# A minibinder against a Desulfovermiculus nucleotidyltransferase domain

The target was a nucleotidyltransferase domain-containing protein from Desulfovermiculus, possibly one domain of a longer chain. Its site combined a partly hydrophobic helical face with neighboring strands and loops bearing several aspartates. None of the binders was made or assayed, so all structures and outcomes here are computed predictions.

Target sequence: MPIPDQDMEKYRETARKRREAAEFQRLQRLDQAWKVARQAAQILCDEFQAREVAVFGSLVHPELFHLRSDIDLAVWGLEQGLYLQAVARVTSLDSDISVDLIAVEEASPSLREHIEDEAVHI

Starting binder, 84 residues: MSREELLRRFERLKRRYPDRDELRQAASEFAREHGGEVSAEALRELAREPGTDPFTARQLRRAADDPELAPAAVFVFMPSRLRQ

Structure prediction before any mutation:
Amino acid sequence: MPIPDQDMEKYRETARKRREAAEFQRLQRLDQAWKVARQAAQILCDEFQAREVAVFGSLVHPELFHLRSDIDLAVWGLEQGLYLQAVARVTSLDSDISVDLIAVEEASPSLREHIEDEAVHI
Amino acid sequence: MSREELLRRFERLKRRYPDRDELRQAASEFAREHGGEVSAEALRELAREPGTDPFTARQLRRAADDPELAPAAVFVFMPSRLRQ
């Protein structure tokens, strides 16, 4: 049985609207994630005396960023004794978007290389 | 909460959320809500687990001495934190 032209047109329009809505939500989360990352960086530098902060991972590859993506945040110069306090502080900034805080001096050699290759300092 | 119960709960999360990013978010939520229930002894036992790196072990011992830090320590420790 052939599909009527009217039904095919309605199907195509509904699919297009769903794709547009999903992309809008993804871009909203990406925008919010950057705001949270910059807020976290300010806190780390101002309250925890960090020397430098950068984002890496899906934030710097926005085609890989999706509705469940986290913020990957690299920090330099964070005292080891303050690490857990810093984690607690930055993970509380947004209830929906988690922050994965990496103290670069303590990271594995392969993770340090990965961060150095793509990090965007903020 | 004991070390064994924490690990059992984490294994349940891994089975329920096979997608890596969903698992990370579920683990974060678990640590926020229940991480403070992890006992000081459990945190010290996790610090002694084979494969726990020296930095993480130090942070777990710090959290054992400061209950406010337990949720952060649980969040950092959980094995499904997906850096490879």
């Amino acid at each position: 049985m052939p599909i009527p032209d009217q039904d095919m047109e309605k199907y195509r329009e509904t699919a297009r609207k769903r794709r547009e809505a999903a992309e809008f939500q993804r871009l909203q989360r990406l925008d919010q994630a950057w705001k949270v990352a910059r807020q976290a960086a300010q806190i780390l530098c101002d309250e925890f005396q960090a020397r430098e902060v950068a984002v890496f991972g899906s934030l710097v590859h926005p085609e890989l960023f999706h509705l469940r993506s986290d913020i990957d945040l690299a920090v330099w110069g964070l005292e080891q004794g303050l690490y857990l306090q810093a984690v607690a502080r930055v993970t509380s900034l947004d209830s929906d978007i988690s922050v994965d805080l990496i103290a670069v001096e303590e990271a594995s050699p392969s993770l340090r290389e990965h961060i150095e290759d793509e990090a965007v300092h903020i | 909460m004991s070390r064994e119960e924490l690990l059992r709960r984490f294994e349940r999360l891994k089975r329920r959320y096979p997608d890596r990013d969903e698992l990370r978010q579920a683990a974060s939520e678990f640590a926020r809500e229940h991480g403070g229930e992890v006992s000081a002894e459990a945190l010290r036992e996790l610090a002694r687990e084979p494969g726990t790196d020296p930095f993480t072990a130090r942070q777990l011992r710090r959290a054992a001495d400061d209950p406010e830090l337990a949720p952060a320590a649980v969040f950092v420790f959980m094995p499904s934190r997906l850096r490879q």

Binder helices 4 and 5 lay against the target's helical face, around Y83, L84 and V87, while binder helix 2 met the loop carrying target R68 and D70. Each candidate was built from the best design so far, the parent, and compared with it.

## Across the helical face and the acidic patch

The first candidate was F55->K/R83->Y. Binder F55 had rested against target Q80, Y83 and E106, and binder R83 had formed a salt bridge with target D100. This variant behaved in the prediction as a compromised binder. The lysine reached only E106, the tyrosine found no stable partner, and binder Q59, A73 and V76 lost contacts along the target helix. Giving up either the aromatic packing or the charge pair could have been responsible.

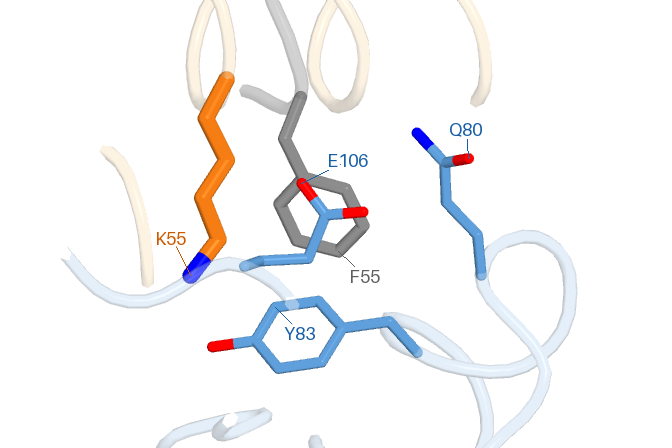
F55->K beside target Q80, Y83 and E106, with the old side chain gray, the new one orange and target residues blue, as in all the close-ups. Here and below, any dashes link polar atoms that lie close in one sampled model; the discussion ignores those that don't recur across predictions.

Next came D21->E/A63->K. Binder D21 had hydrogen-bonded to target H66 and touched R68, while binder A63 only grazed target L84. Were the binder to take on this pair, the predicted result would be a large loss of binding. The candidate could not be placed reliably on the target, leaving no contacts to explain why.

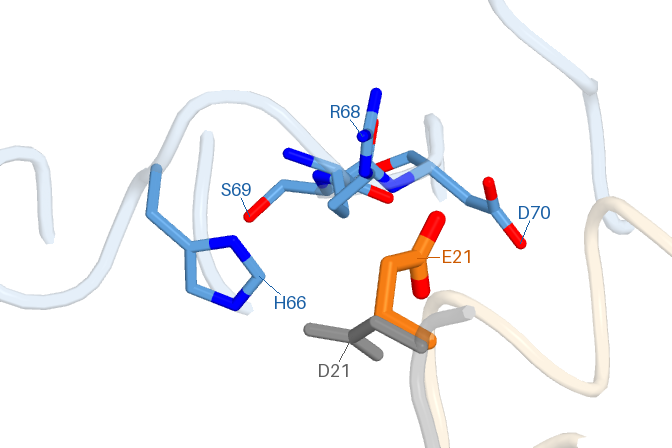
D21->E near target H66, R68, S69 and D70, with the variant overlaid on the parent's pose.

In Q25->S/P79->R, binder Q25 had hydrogen-bonded to the backbone of target D96, and binder P79 had made no lasting contact. The way I read the prediction, this was a gain for binding, and it became the parent. The serine just brushed target D70. The arginine formed a salt bridge with target D100, lay against I102, and hydrogen-bonded to Y83 and the L101 backbone. A long cation reaching the acidic strand seemed the likelier cause, although the substitutions were not separated.

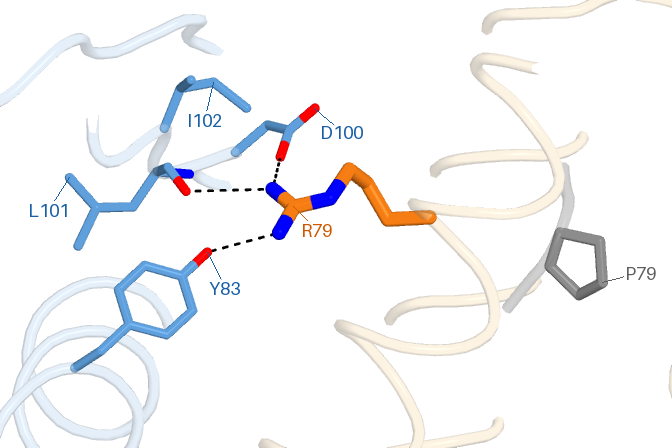
P79->R among target Y83, D100, L101 and I102, with the earlier binder overlaid on the new pose.

F75->D replaced a binder phenylalanine that, in this parent, only skimmed target V87, V99 and D100. What it produced in the model was tighter binding, and it too was carried forward. The aspartate made only glancing contact with target V87 and T91, and binder S28 lost its hydrogen bond to target S98, so the contacts did not explain the gain. Possibly removing a poorly seated ring let neighboring side chains settle.

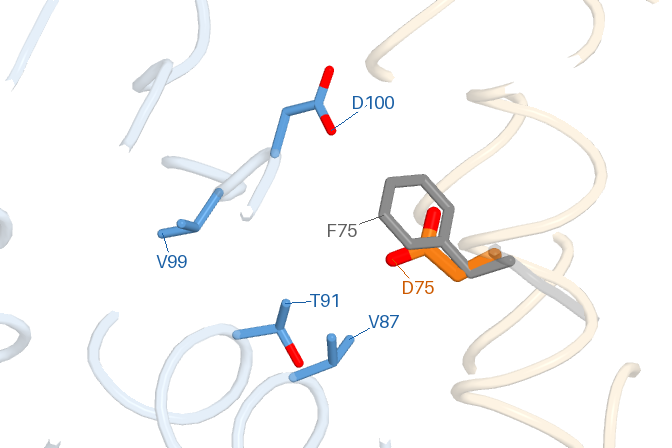
F75->D near target V87, T91, V99 and D100.

## Around target Q80, Y83 and L84

With S25->Y/Q59->Y, binder S25 had by now been hydrogen-bonding to target R68. Binder Q59 had bonded to the target's Q80 backbone while lying against Y83 and L84. The variant behaved as a poorer binder in the calculation. Binder Y25 touched target D96, and binder Y59 kept the packing but hydrogen-bonded to target E106 instead. Binder F55 and R58 both lost Q80, and binder D21 lost target S69, suggesting that the rings unsettled their neighbors.

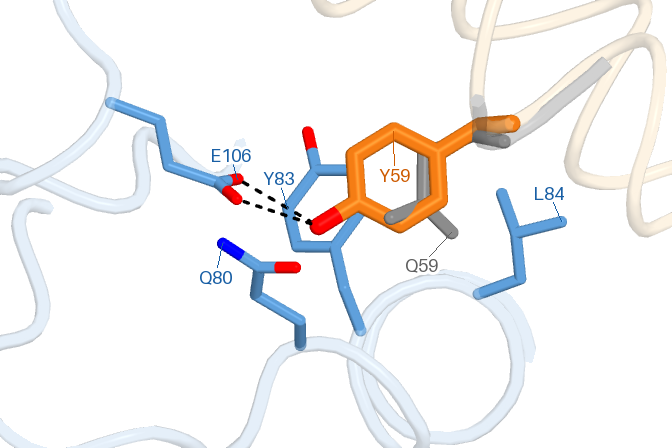
Q59->Y beside target Q80, Y83, L84 and E106.

L69->Y/A72->I changed two residues of binder helix 5, where L69 had covered target L84 and Q85, and A72 had met L84 and V87. Were the binder to adopt both, the expected result would be a loss of binding. Those contacts survived, the isoleucine added target A88, and binder R83 gained target I102. However, binder F55 and Q59 lost target Q80, and binder A73 lost L84. The extra bulk may have wedged the helices apart.

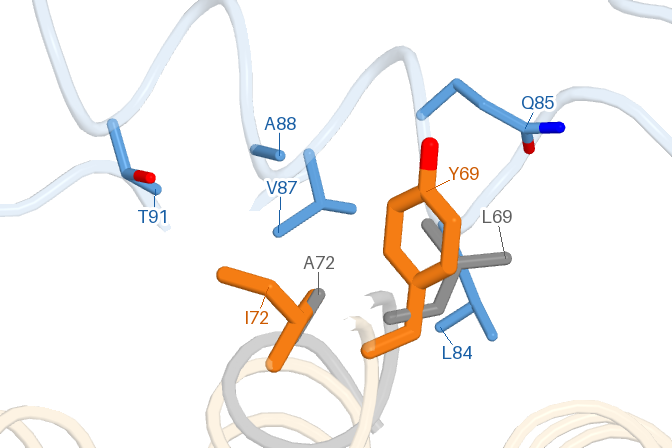
L69->Y/A72->I against target L84, Q85, V87, A88 and T91.

R58->K altered a binder arginine that had hydrogen-bonded to target Q80 and formed a salt bridge with E106. As I see it, this was a predicted non-event for binding. The lysine kept the hydrogen bond but not the salt bridge, which apparently mattered little.

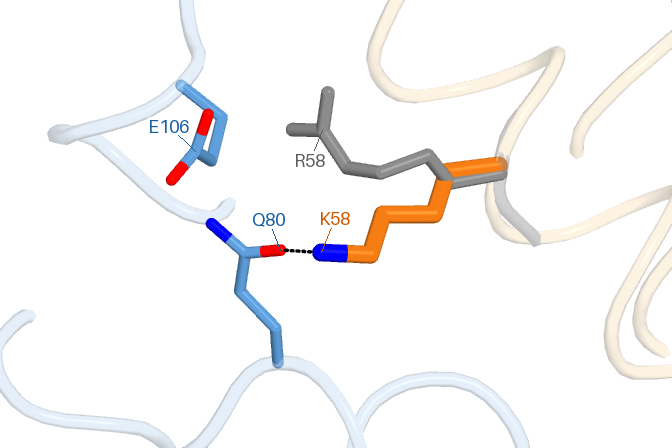
R58->K beside target Q80 and E106.

R58->A shortened the same arginine, the partner of target Q80 and E106, to a methyl group. What it produced was essentially unaltered predicted binding. The alanine held no contact, so both interactions appeared dispensable, perhaps because water competes well for exposed polar groups.

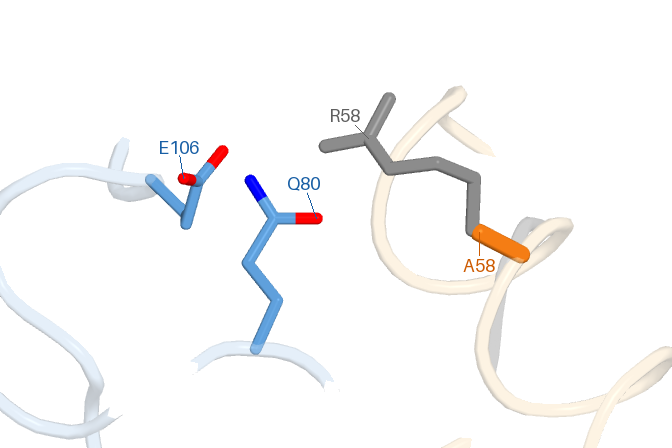
R58->A beside target Q80 and E106.

In F55->V/V76->N, binder F55 had spanned target Q80, Y83, A103 and E106, and binder V76 had sat against target Y83 and V87. The variant behaved in the model as a severely compromised binder. The valine kept only E106, and the asparagine traded packing for a hydrogen bond to Y83. Binder Q59 and R79 lost their hydrogen bonds to target Q80 and S98, respectively. Stripping nonpolar cover from around target Y83 was the probable cost.

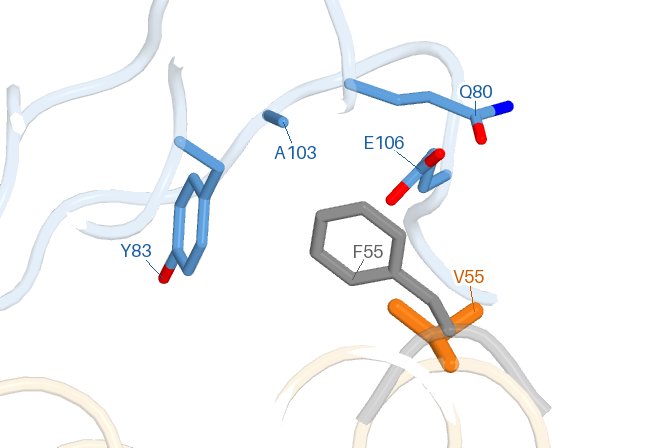
F55->V near target Q80, Y83, A103 and E106.

Q59->D/A63->L replaced the binder glutamine that had met target Q80, Y83 and L84, and the alanine at the fringe of L84. Were the binder to carry these, predicted binding would fall sharply. No trustworthy arrangement of the complex emerged. A charge beside a hydrophobic face or crowding at binder position 63 might have been the cause.

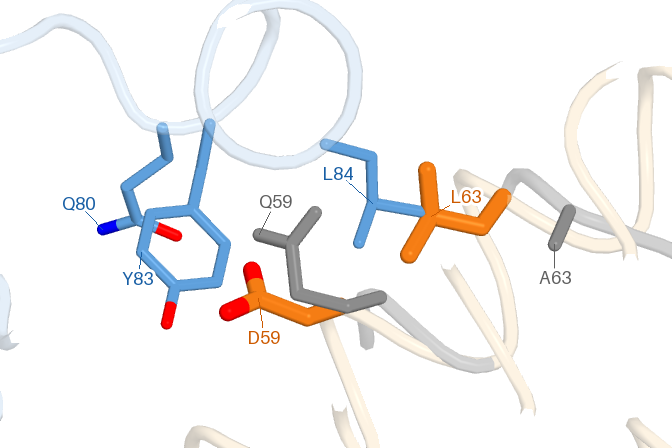
Q59->D/A63->L near target Q80, Y83 and L84, with the variant overlaid on the parent's pose.

Q59->V/R79->H paired that same glutamine with binder R79, which in this parent formed salt bridges with target D70 and D100 and hydrogen-bonded to S98. To my eye, this was a major predicted loss for binding. The valine retained target Y83 and L84 but could not bond to the Q80 backbone, and binder F55 also lost Q80. The histidine merely touched D100. Being shorter and mostly neutral, it was probably a poor match for the aspartates, though the valine may have shared the blame.

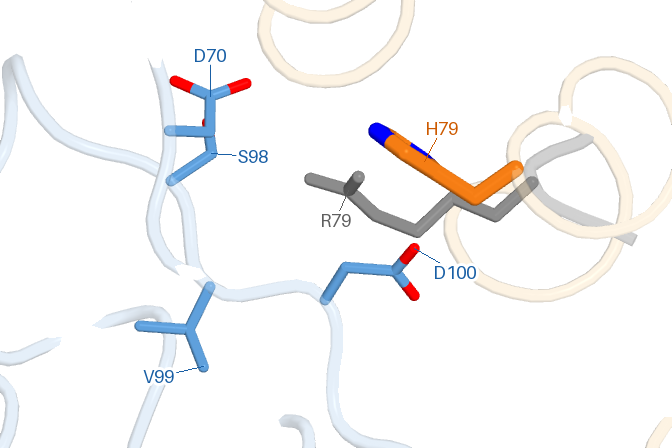
R79->H near target D70, S98, V99 and D100.

For Q59->R/A72->I, binder Q59 had again been the link to target Q80, Y83 and L84, and binder A72 the neighbor of L84 and V87. What the pair produced was much weaker modelled binding. The arginine preserved the glutamine's contacts and added a salt bridge to target E106, and the isoleucine added A88. Yet binder F55 and R58 lost target Q80, and binder L69 lost Q85. Larger side chains seemed to win local contacts at the expense of overall fit.

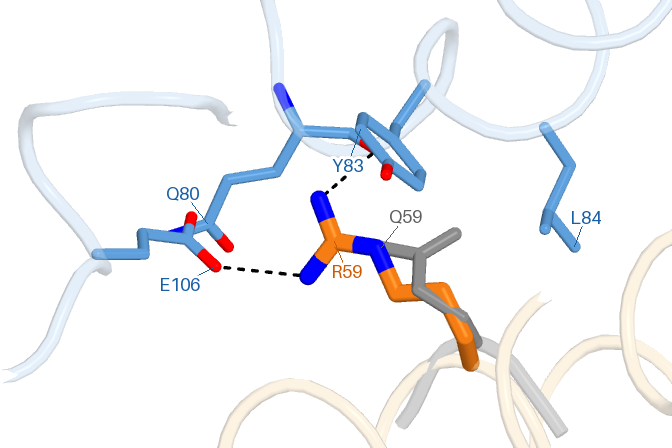
Q59->R beside target Q80, Y83, L84 and E106.

## Between the rim and the center

In R32->Y/R58->T, binder R32 had only brushed target S95, while binder R58 had engaged Q80 and E106. The variant behaved as a binder roughly equivalent to the parent in the prediction. The tyrosine settled against target T91, and the threonine had no stable partner. Since alanine had been tolerated at 58, the tyrosine's new contact probably added little.

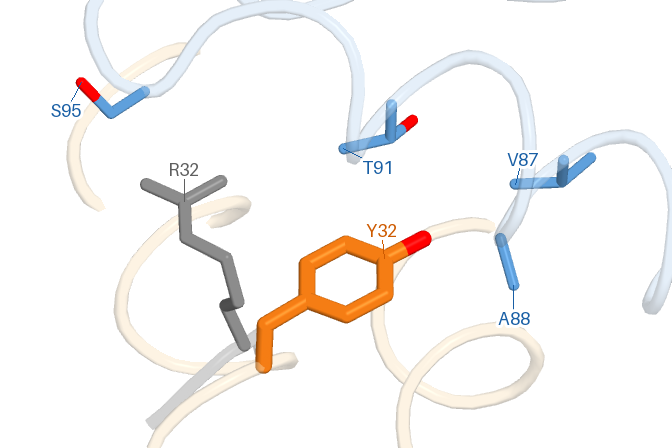
R32->Y near target V87, A88, T91 and S95.

E22->G removed a binder side chain that had leaned on target R68. Were the binder to take this on, no real change in binding would be expected. The glycine scarcely reached R68, suggesting that this peripheral contact carried little weight.

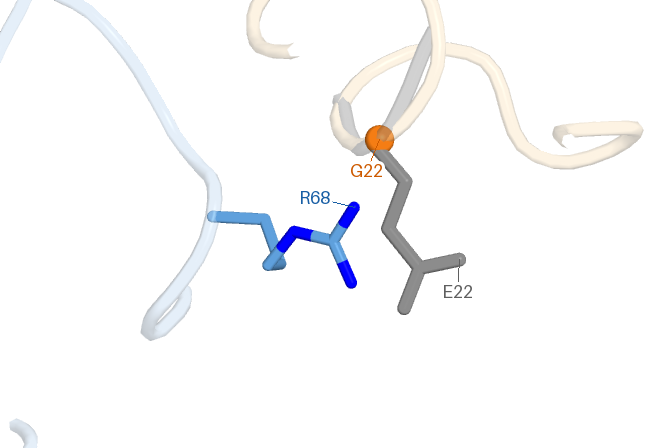
E22->G beside target R68.

F55->I changed only the binder ring lying across target Q80, Y83, A103 and E106. The way I see the model, this was a loss for binding. The isoleucine reached E106 alone, and binder Q59 and R79 lost their hydrogen bonds to target Q80 and S98. Hydrophobicity alone appeared insufficient here, and the breadth of the flat ring probably mattered.

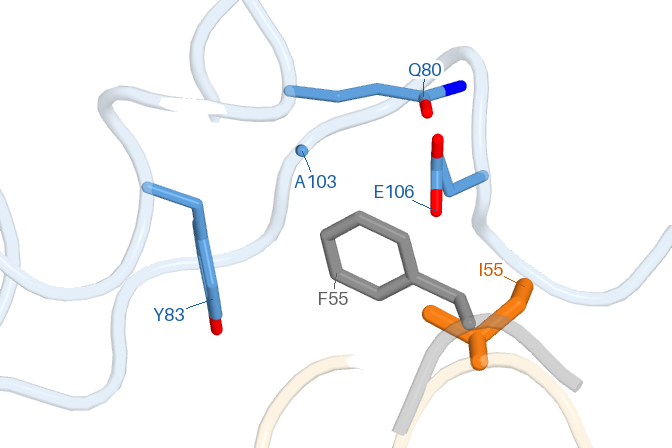
F55->I near target Q80, Y83, A103 and E106.

D75->E lengthened the binder aspartate that had grazed target V87 and T91. What it produced was much the same computed binding. The glutamate also skimmed target V99 but gripped nothing, consistent with either acid being acceptable there.

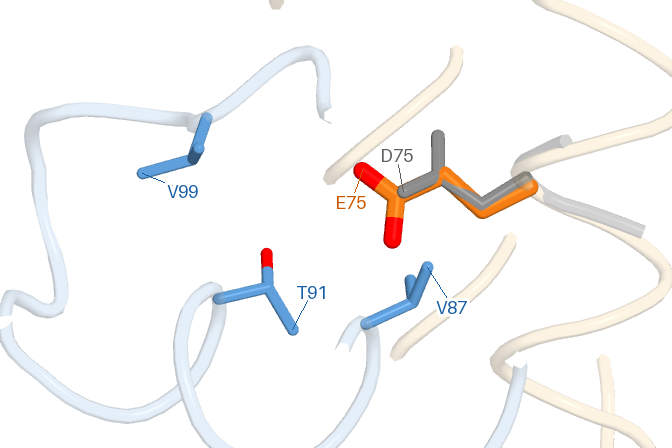
D75->E near target V87, T91 and V99.

F55->N/Q59->M replaced two binder residues that had both met target Q80 and Y83, with F55 extending to A103 and E106, and Q59 to L84. The variant behaved as a far poorer binder in the prediction. The asparagine hydrogen-bonded to the target's E106 backbone, and the methionine kept only Y83 and L84. Binder S28 and R32 gained hydrogen bonds to target S98 and the S95 backbone, while binder R58 and R79 lost theirs. Scattered polar gains apparently could not replace the packing and the hold on Q80.

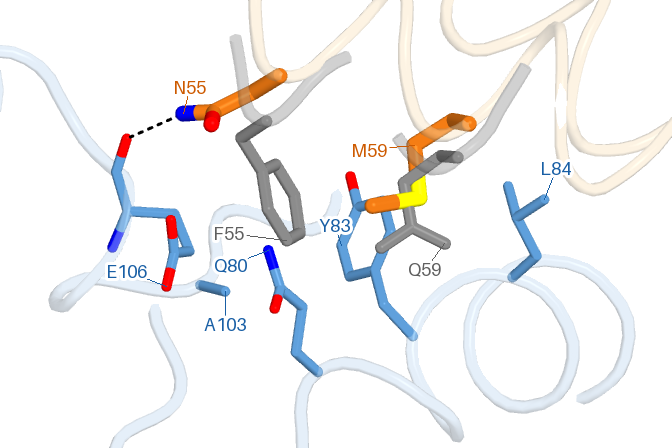
F55->N/Q59->M near target Q80, Y83, L84, A103 and E106.

In A63->W/R83->V, binder A63 had sat at the margin of target L84, and binder R83 had paired with target D100. Were the binder to accept both, the computed result would be a steep loss of binding. The complex could not be modelled convincingly. Every enlargement of A63 had ended this way, hinting at limited room, although each came with another substitution.

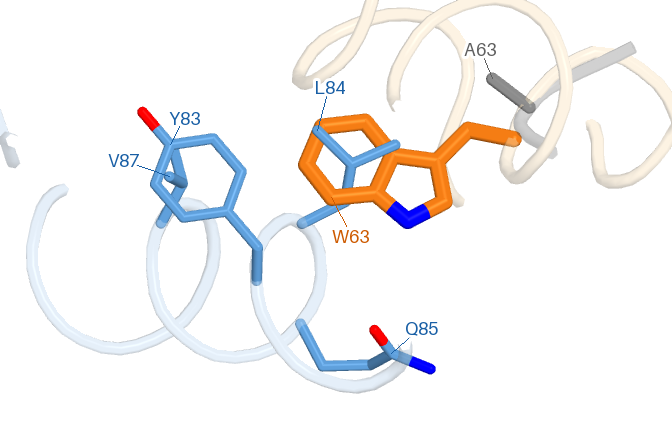
A63->W near target Y83, L84, Q85 and V87, with the variant overlaid on the parent's pose.

R62->K altered a binder arginine that had lain over target Q80 and G81 and hydrogen-bonded to the Q80 backbone. As I read it, this was a non-event for predicted binding. The lysine bonded to the G81 backbone instead, suggesting that either cation could serve. Binder Q59 lost its bond to target Q80, so that bond alone was probably not decisive.

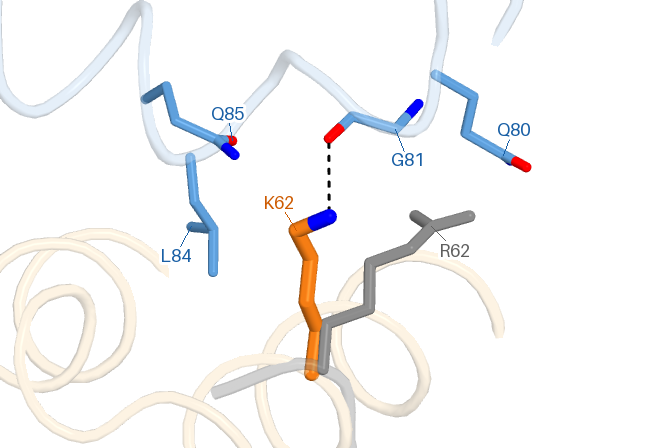
R62->K beside target Q80, G81, L84 and Q85.

## What the target asks of a binder

The best design was Q25->S/F75->D/P79->R, which had a confidently modelled interface and was predicted to bind far better than the start.

Final binder: MSREELLRRFERLKRRYPDRDELRSAASEFAREHGGEVSAEALRELAREPGTDPFTARQLRRAADDPELAPAAVDVFMRSRLRQ

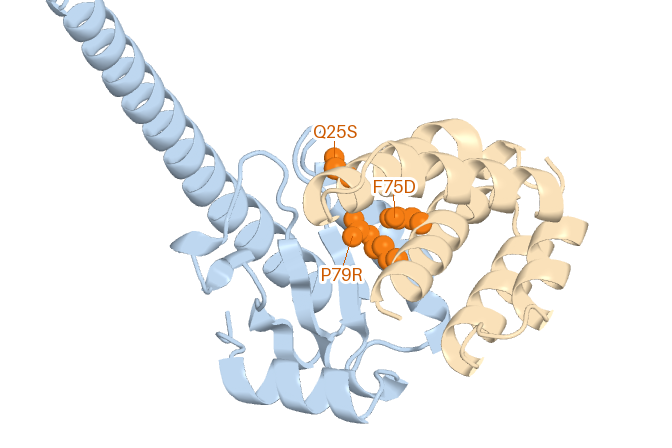
The whole final complex, with the target pale blue, the binder pale orange and the side chains that differ from the start as orange spheres.

On the helical face, the predictions favored a broad aromatic side chain at binder position 55, against target Y83 and its neighbors. They also favored keeping binder Q59, compact A63 and A72, and nonpolar L69 and V76 around target Y83, L84 and V87, although these were changed only in paired substitutions.

At the acidic patch, they favored long cations. Binder R24, R79 and R83 converged on target D100, with R24 and R79 also reaching D70. R24 was never varied, and the other two never alone. Binder position 75 did better with an acid than with phenylalanine, and serine at 25 offered a hydrogen bond to target R68. Binder positions 22, 32 and 58 tolerated the changes tried, and 62 accepted lysine.

The predictions argued against shrinking F55, removing positive charge near target D100, and forcing bulk against the target helix, where new contacts repeatedly came at the cost of existing ones.